Side-chain replacements in a minibinder against a BFN domain protein

A loop methionine flanked by two prolines stands out in the binding site of the target, a BFN domain-containing protein from Anaeromyxobacter. The site also includes hydrophobic strands and a helix rich in charged residues.

Target sequence: MRVSASLSIPWFVLVTGLAGISAHAAAPPAARVELEVAGVLPMPEGAASILVLREKGAKNLLPLVVPGAQDQDLGRRLRADAAPGLLAETIRALGGRVREVEIASADEGPGGARVRLTQGARRLELPGAASESVALAVSAGAPIFTSRRVMDESGLSPEEVDRARERVAREGGEPQRM

Starting binder sequence: MRKRRRRRRRRRLKKMIKILKKMLKKLKNGDYKFYEDDDDEWRAVLIVFLERKLKIAEKLLKE

Backbone model:
């Protein structure tokens, strides 16, 4: 059975059809959407979780896949009362500040987010995985943004969620035959 | 050569679709419960998310 662990990102990356639009064709900064953490959801069959972000002032959601299905630490680190993580403390100890995090893609990958830092007069911009960058932003108290395009491509509207909830309630209202 | 690569991709897509359908069945049947977050809203969020991934995967398989 050589099905191999090298099917490494089979179902959450959706191979080539996602034609990962090059992030170099950046959306204008004025179209930014600010996000907050809404929760972390474990998935049924997976070693993965879903980090759910919510558009501030709206009910639109942005789900991000988090590899490492049993990362209960992520949920704990994202709670409002969590202590700052070592990375945020290290940045601060070195005279830096996390200014903001921008989600450029909801897809898992090392360049899915940009972490913007200052250190004195220096401005630094580093690529990072989206879920790790969100965790850093939370522990550093930095705002999280994305673009309207990312929300259009990967976001979930409250209407979609409500329709799915109603659909499940209709179907699940019948008694189970056991 | 190209045929081989395309065939591997299609096999991966079919496997992905099967896994997605299995997850959706568990969520819709109530056979999967979130630990402390098992409410209908979060379940619906996962269903919408997985249905979108399934739709994309099925579209790619037809191409």
């Amino acid at each position: 059975m050589r099905v191999s662990a090298s099917l490494s990102i089979p179902w959450f990356v959706l191979v080539t059809g996602l034609a990962g639009i090059s992030a170099h064709a950046a959306a204008p900064p004025a179209a930014r959407v600010e996000l907050e953490v809404a929760g972390v959801l474990p998935m049924p069959e997976g070693a993965a979780s879903i980090l759910v972000l919510r558009e501030k002032g709206a009910k639109n959601l942005l789900p991000l896949v988090v590899p490492g299905a049993q990362d209960q630490d992520l949920g704990r680190r994202l709670r409002a009362d969590a202590a700052p993580g070592l990375l945020a403390e290290t940045i601060r100890a070195l005279g830096g500040r996390v200014r903001e995090v921008e989600i450029a893609s909801a897809d898992e990958g090392p360049g899915g987010a940009r972490v913007r830092l200052t250190q004195g007069a220096r401005r630094l911009e580093l690529p990072g995985a989206a879920s790790e960058s969100v965790a850093l932003a939370v522990s550093a108290g930095a705002p999280i943004f994305t673009s309207r395009r990312v929300m259009d491509e990967s976001g979930l509207s409250p209407e979609e969620v409500d329709r799915a909830r109603e659909r499940v309630a209709r179907e699940g209202g019948e008694p189970q035959r056991m | 050569m190209r045929k081989r690569r395309r065939r591997r991709r299609r096999r991966r897509l079919k496997k992905m679709i099967k896994i997605l359908k299995k997850m959706l069945k568990k969520l819709k049947n109530g056979d999967y419960k979130f630990y402390e977050d098992d409410d209908d809203e979060w379940r619906a969020v996962l269903i919408v998310f997985l249905e979108r991934k399934l739709k994309i995967a099925e579209k790619l398989l037809k191409e």

The 63-residue binder meets the target's loop with its first helix and connecting loop, while its second helix lies against the strands and charged helix. All structures and effects on binding here are predictions, not measurements. Each trial makes replacements in the working design, the best binder so far.

Trial 1 combines p.Met16Glu, p.Lys22Ile and p.Ala44Gly. Binder Met16 grazes target Leu14 and Val15, Lys22 rests on target Glu45, and Ala44 sits against target Ala164 and Arg165. The variant ranks far worse. The pose shifts, positions 16 and 22 lose contact, and binder Lys26 loses its salt bridge to target Glu45. Glycine may also loosen the second helix.

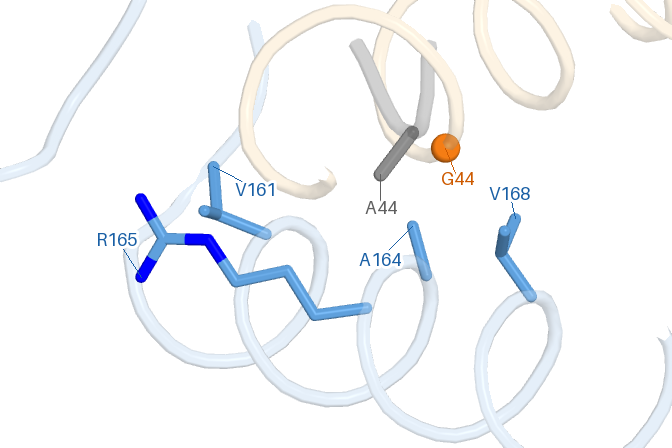
Replacement p.Ala44Gly, with the old residue gray, the new one orange, and target Ala164, Arg165 and Val168 blue. Here and below, any dashes link polar atoms that lie close in one sampled model; the text counts only contacts that most of the models share.

Trial 2 makes p.Lys26Glu, p.Leu50Ile and p.Ile56His. Binder Lys26 pairs with target Glu45, Leu50 brushes target Met43, and Ile56 has no lasting contact. The modelled interaction gets weaker. In a shifted pose, Glu26 only skims target Pro44, plausibly because a carboxylate repels the glutamate that lysine attracted.

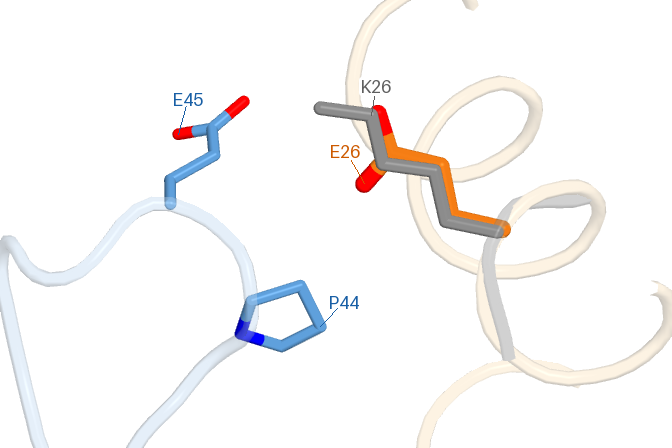
Replacement p.Lys26Glu beside target Pro44 and Glu45.

Trial 3 brings p.Leu46Phe, p.Val48Ala and p.Ala57Glu. Binder Leu46 nestles among target Leu41, Met43 and Ile50, Val48 meets target Leu156 and Glu160, and Ala57 lacks a steady partner. The design ranks much worse and cannot be placed reliably. A rigid ring may crowd position 46, though that replacement is not isolated.

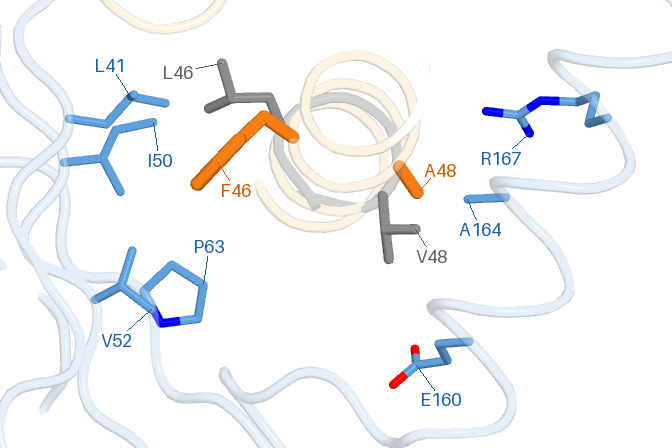
Replacements p.Leu46Phe and p.Val48Ala with target Leu41, Ile50 and Glu160.

Trial 4 tests p.Met23Ile, p.Asn29Leu and p.Tyr32Ile. Binder Met23 touches target Trp11, Pro44 and Glu45, while Asn29 makes no regular contact. Binder Tyr32 covers target Met43 and Pro44 and hydrogen-bonds to the Pro42 backbone. The modelled interaction becomes far weaker, with no dependable pose. Branched isoleucines may follow this loop less well than a flexible chain and a flat ring.

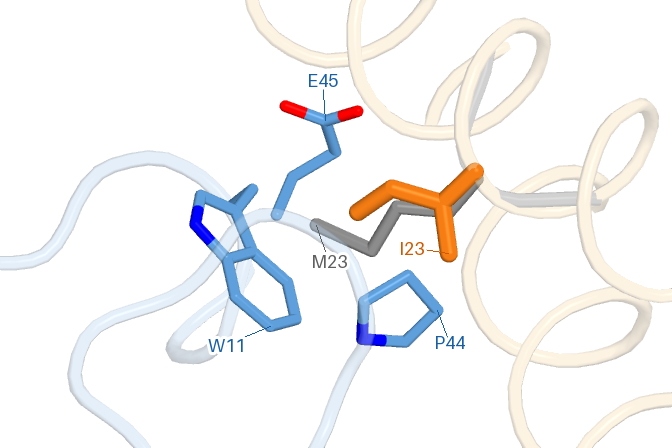
Replacement p.Met23Ile, laid onto the earlier pose, near target Trp11, Pro44 and Glu45.

Trial 5 joins p.Lys26Glu, p.Phe49Leu and p.Glu51Ala. Binder Lys26 and Glu51 form salt bridges with target Glu45 and Arg167 respectively, and Phe49 lies on target Ile50, Pro63 and Val65. The ranking is far worse. The pose is uncertain, but removing both charge pairs while shrinking a hydrophobic anchor is a likely cause.

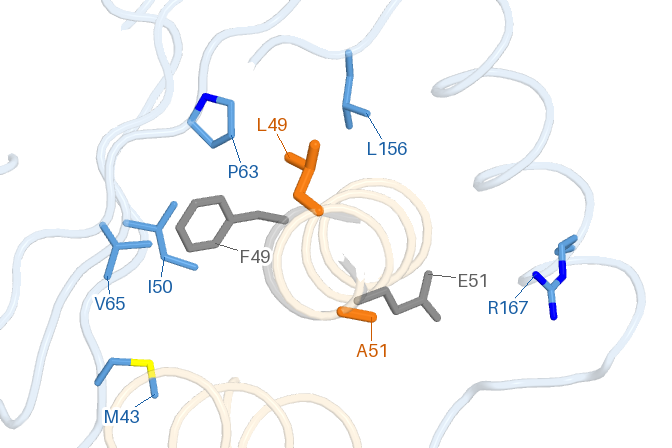
Replacements p.Phe49Leu and p.Glu51Ala with target Ile50, Pro63, Val65 and Arg167.

Trial 6 introduces p.Arg12Tyr, p.Tyr32Phe and p.Lys53Arg. Binder Arg12 has no steady partner, Tyr32 holds the target's loop, and Lys53 grazes target Asp107. The ranking stays about level, so nothing is kept. Phe32 lies against target Pro42, Met43 and Pro44 without the hydrogen bond, while Tyr12 reaches target Leu14 and Arg53 target Val15. The ring at 32 may matter more than its hydroxyl.

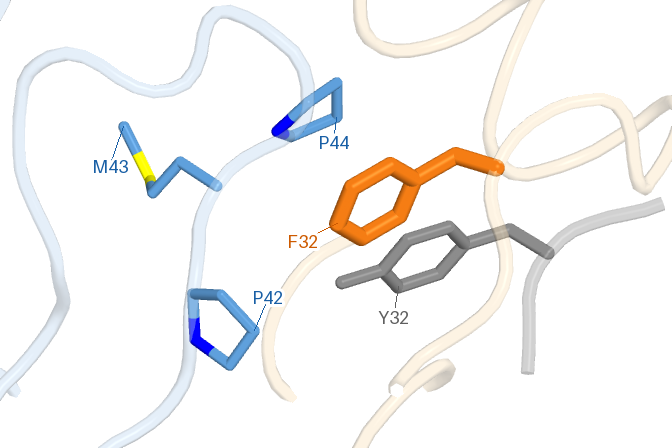
Replacement p.Tyr32Phe beside target Pro42, Met43 and Pro44.

Trial 7 combines p.Lys26Arg, p.Leu46Met and p.Arg52Trp. Binder Lys26 pairs with target Glu45, and Leu46 occupies the patch around target Leu41. Binder Arg52 engages three target residues, hydrogen-bonding to the Gly155 backbone, leaning on Leu156 and pairing with Glu160. The modelled interaction gets much weaker, and no trustworthy pose emerges. Tryptophan is a reasonable suspect, being bulky and unable to form a salt bridge.

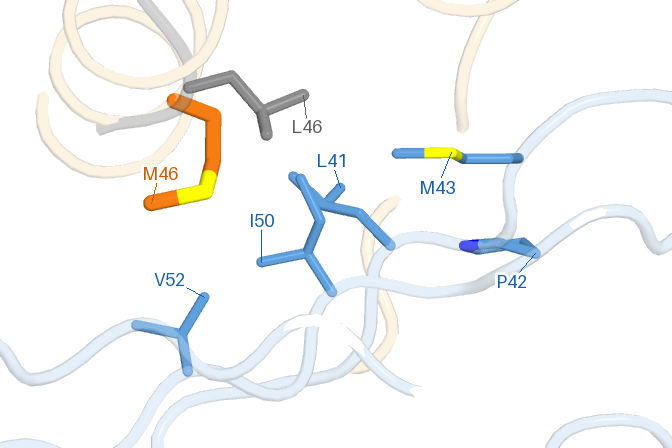
Replacement p.Leu46Met among target Leu41, Met43 and Ile50.

Trial 8 pairs p.Asp39Phe, at a loop position without stable contact, with p.Ala44Ile, where alanine meets target Ala164 and Arg165. This ranks worse. Ile44 additionally reaches target Val161 and Val168, but the binder shifts and its Asp40 and Glu41 let go of target Arg165. The larger side chain probably wedges the helix out of position.

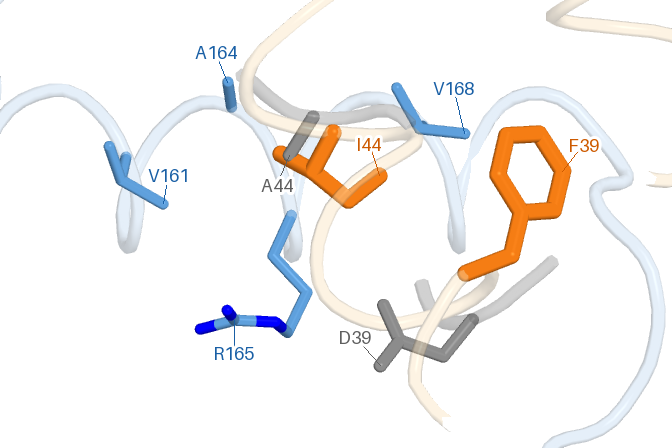
Replacements p.Ala44Ile and p.Asp39Phe with target Val161, Ala164, Arg165 and Val168.

Trial 9 makes p.Arg12Phe, at an unengaged position, and p.Arg52Lys, where arginine holds target Gly155, Leu156 and Glu160. The modelled interaction is essentially unchanged, and the working design stays. Phe12 finds no partner, while Lys52 reproduces arginine's contacts, suggesting that either long, positive side chain fits.

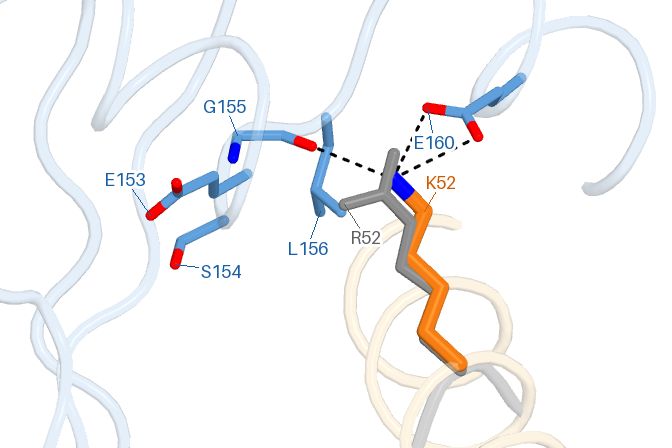
Replacement p.Arg52Lys beside target Gly155, Leu156 and Glu160.

Trial 10 tests p.Leu20Lys, p.Tyr32Phe and p.Arg52Ser. Binder Leu20 lacks steady target contact, Tyr32 covers the target's loop, and Arg52 pairs with target Glu160. The variant ranks far worse, its placement unresolved. Since Phe32 was tolerated earlier, suspicion falls on the short, neutral serine, or on Lys20 disturbing the binder's own fold.

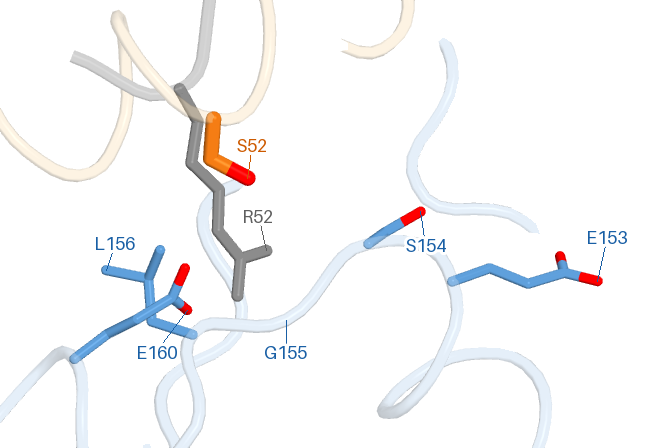
Replacement p.Arg52Ser near target Gly155, Leu156 and Glu160.

Trial 11 brings p.Arg12Val, p.Lys28Trp and p.Arg52Lys. Binder Arg12 is unengaged, Lys28 sits near the like charge of target Arg167, and Arg52 bridges to target Glu160. The design ranks about the same and is set aside. Lys52 preserves arginine's contacts, and Trp28 lies against target Arg167, Val168 and Pro175. Loss of the bridge from binder Glu41 to target Arg165 may offset that gain.

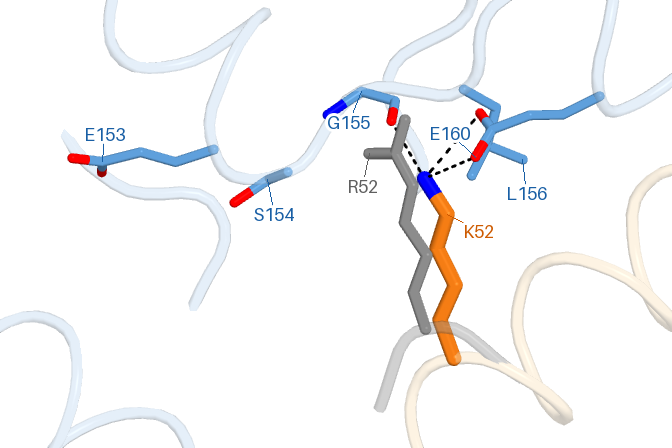
Replacement p.Arg52Lys with target Gly155, Leu156 and Glu160.

Trial 12 introduces p.Arg9Met, p.Glu41Lys and p.Trp42Phe. Binder Arg9 has no lasting contact, Glu41 pairs with target Arg165, and Trp42 spans target Ala38, Leu41 and Val52. The modelled interaction weakens sharply, leaving no reliable pose. Lysine would face a like charge, and phenylalanine would cover less of the strands, so either could be responsible.

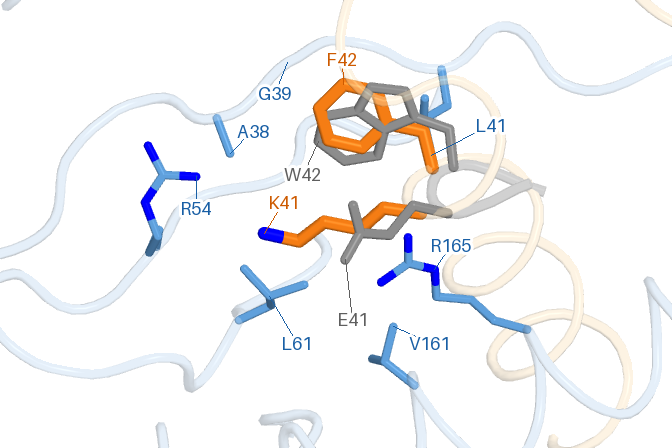
Replacements p.Trp42Phe and p.Glu41Lys with target Ala38, Leu41 and Arg165.

Trial 13 pairs p.Lys22Arg with p.Arg52Lys. Binder Lys22 touches target Glu45 without a salt bridge, and Arg52 holds target Gly155, Leu156 and Glu160. The variant ranks better and becomes the working design. Arg22 now forms a salt bridge with target Glu45, and Lys52 retains arginine's contacts. Binder Met23 gains target Met43, although Glu41 loses its bridge. Because Lys52 appeared in two neutral trials, the broad charged tip of Arg22 is the likelier source of the gain.

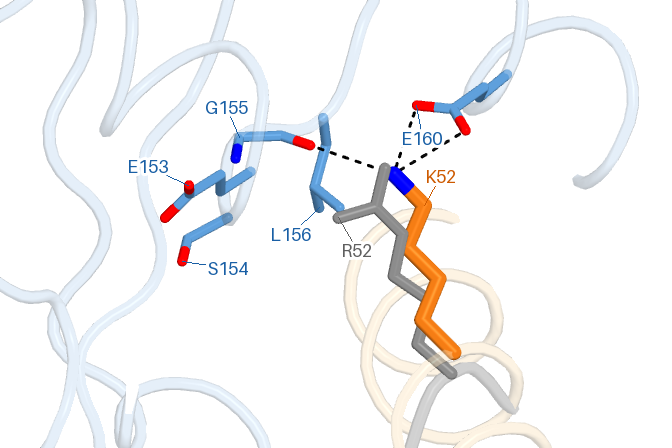
Replacement p.Arg52Lys facing target Gly155, Leu156 and Glu160.

Trial 14 makes p.Asp39Phe and p.Val48Ala. Binder Asp39 has no steady partner, while Val48 rests on target Leu156 and Glu160. The modelled interaction gets weaker. Ala48 meets target Leu156 and Val161, Phe39 stays unengaged, and binder Tyr32 loses its hydrogen bond. Both variants containing Phe39 rank worse, so trading a loop charge for an unused hydrophobic ring may be costly.

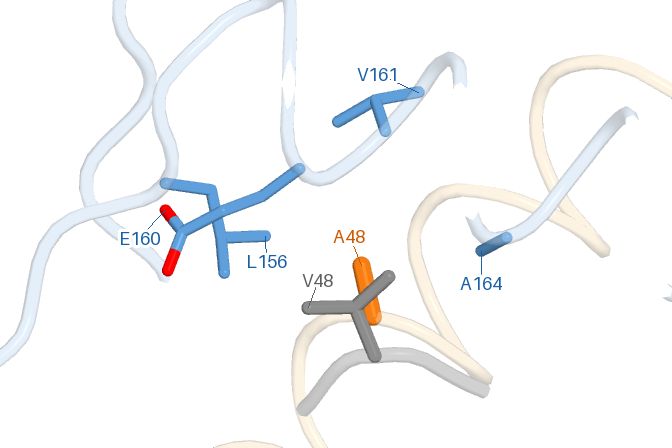
Replacement p.Val48Ala near target Leu156, Glu160 and Val161.

Trial 15 combines p.Ile19Thr, p.Lys28Ile and p.Leu46Met. In the working design, Ile19 touches target Trp11, Lys28 lies near target Arg167, and Leu46 meets target Met43 and Pro44. The modelled interaction gets stronger, and all three replacements are carried forward. Met46 keeps leucine's partners and adds target Leu41 and Ile50, while Thr19 and Ile28 merely brush target Glu45 and Glu171 respectively. Flexible packing and relief of charge repulsion may both help. Met46 also appeared in trial 7, so its companions evidently matter.

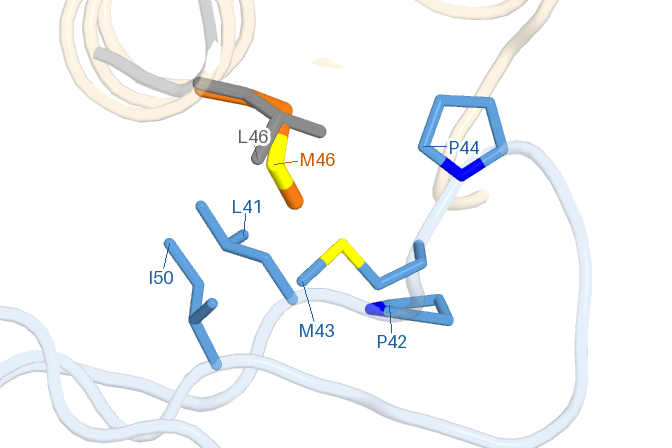
Replacement p.Leu46Met among target Leu41, Met43, Pro44 and Ile50.

Trial 16 tests p.Arg12Phe, p.Val48Ala and p.Lys53Gln. Binder Arg12 is unengaged, Val48 contacts target Glu160, and Lys53 skims target Asp107. The ranking hardly moves, and nothing is adopted. Phe12 reaches target Leu14, Ala48 meets target Leu156 and Val161, and Gln53 grazes target Val15. Alanine seems tolerable here, which adds to the suspicion of Phe39 in trial 14.

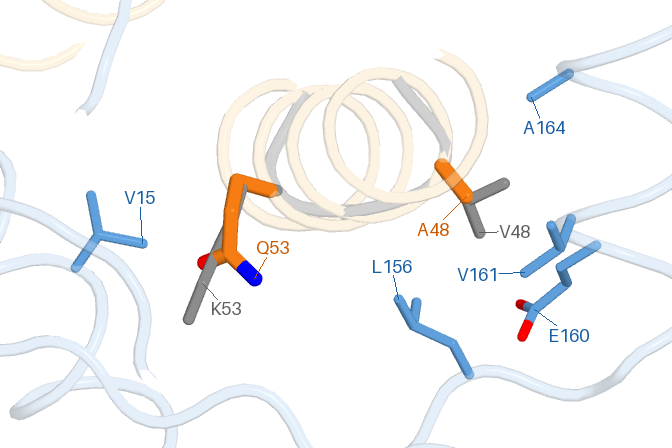
Replacements p.Val48Ala and p.Lys53Gln, with the old binder laid onto the new pose, near target Val15, Leu156 and Val161.

Trial 17 pairs p.Arg22Ala with p.Phe49Glu. Binder Arg22 bridges to target Glu45, and Phe49 covers target Met43, Ile50, Pro63 and Val65. The result ranks worse. The bridge disappears, and Glu49 keeps only target Ile50 and Pro63. Losing a charge pair and placing a carboxylate on a hydrophobic patch probably both contribute.

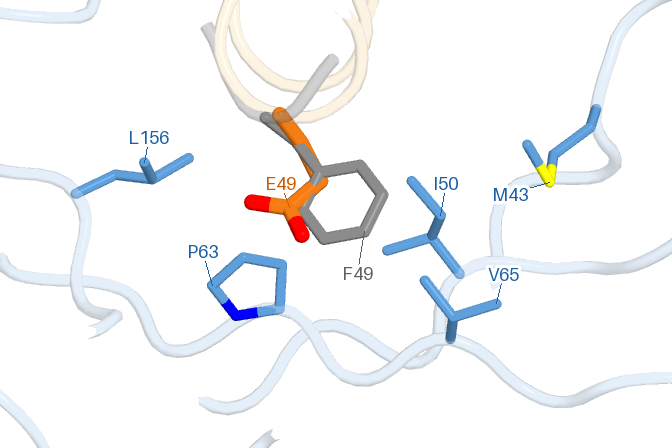
Replacement p.Phe49Glu beside target Met43, Ile50, Pro63 and Val65.

The best design overall comes from trial 15 and ranks far better than the start, with a confidently predicted interface. It carries p.Ile19Thr, p.Lys22Arg, p.Lys28Ile, p.Leu46Met and p.Arg52Lys.

Final binder sequence: MRKRRRRRRRRRLKKMIKTLKRMLKKLINGDYKFYEDDDDEWRAVMIVFLEKKLKIAEKLLKE

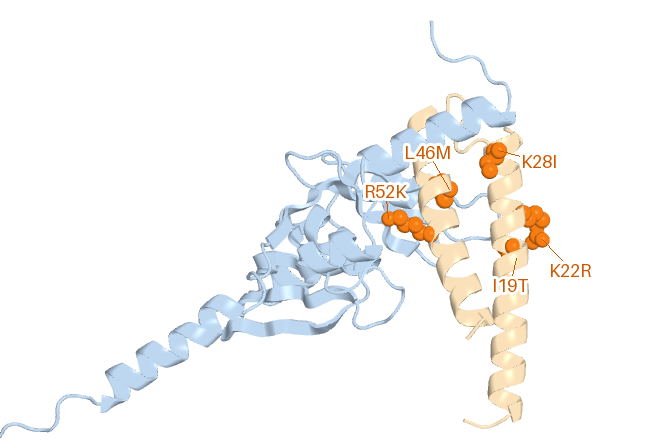
The final complex, with the target pale blue, the binder pale orange, and side chains that differ from the start as orange spheres.

Against this target, the predictions favor a hydrophobic face on the binder's second helix, built from aromatic Trp42 and Phe49, Val45 and flexible Met46, with small Ala44 against the target's helix. On the target's proline-flanked loop, they favor binder Met23 and an aromatic ring at 32. Complementary charges surround this core: binder Arg22 and Lys26 for target Glu45, binder Glu51 for target Arg167, and lysine or arginine at 52 for target Glu160. An uncharged residue at binder position 28 may also help.

Because replacements come in groups, the warnings are inferences. The predictions disfavor binders with an acid at 26 or 49, glycine or isoleucine at 44, phenylalanine at 39 or 46, lysine at 41, smaller side chains at 42 or 49, or no positive charge at 52.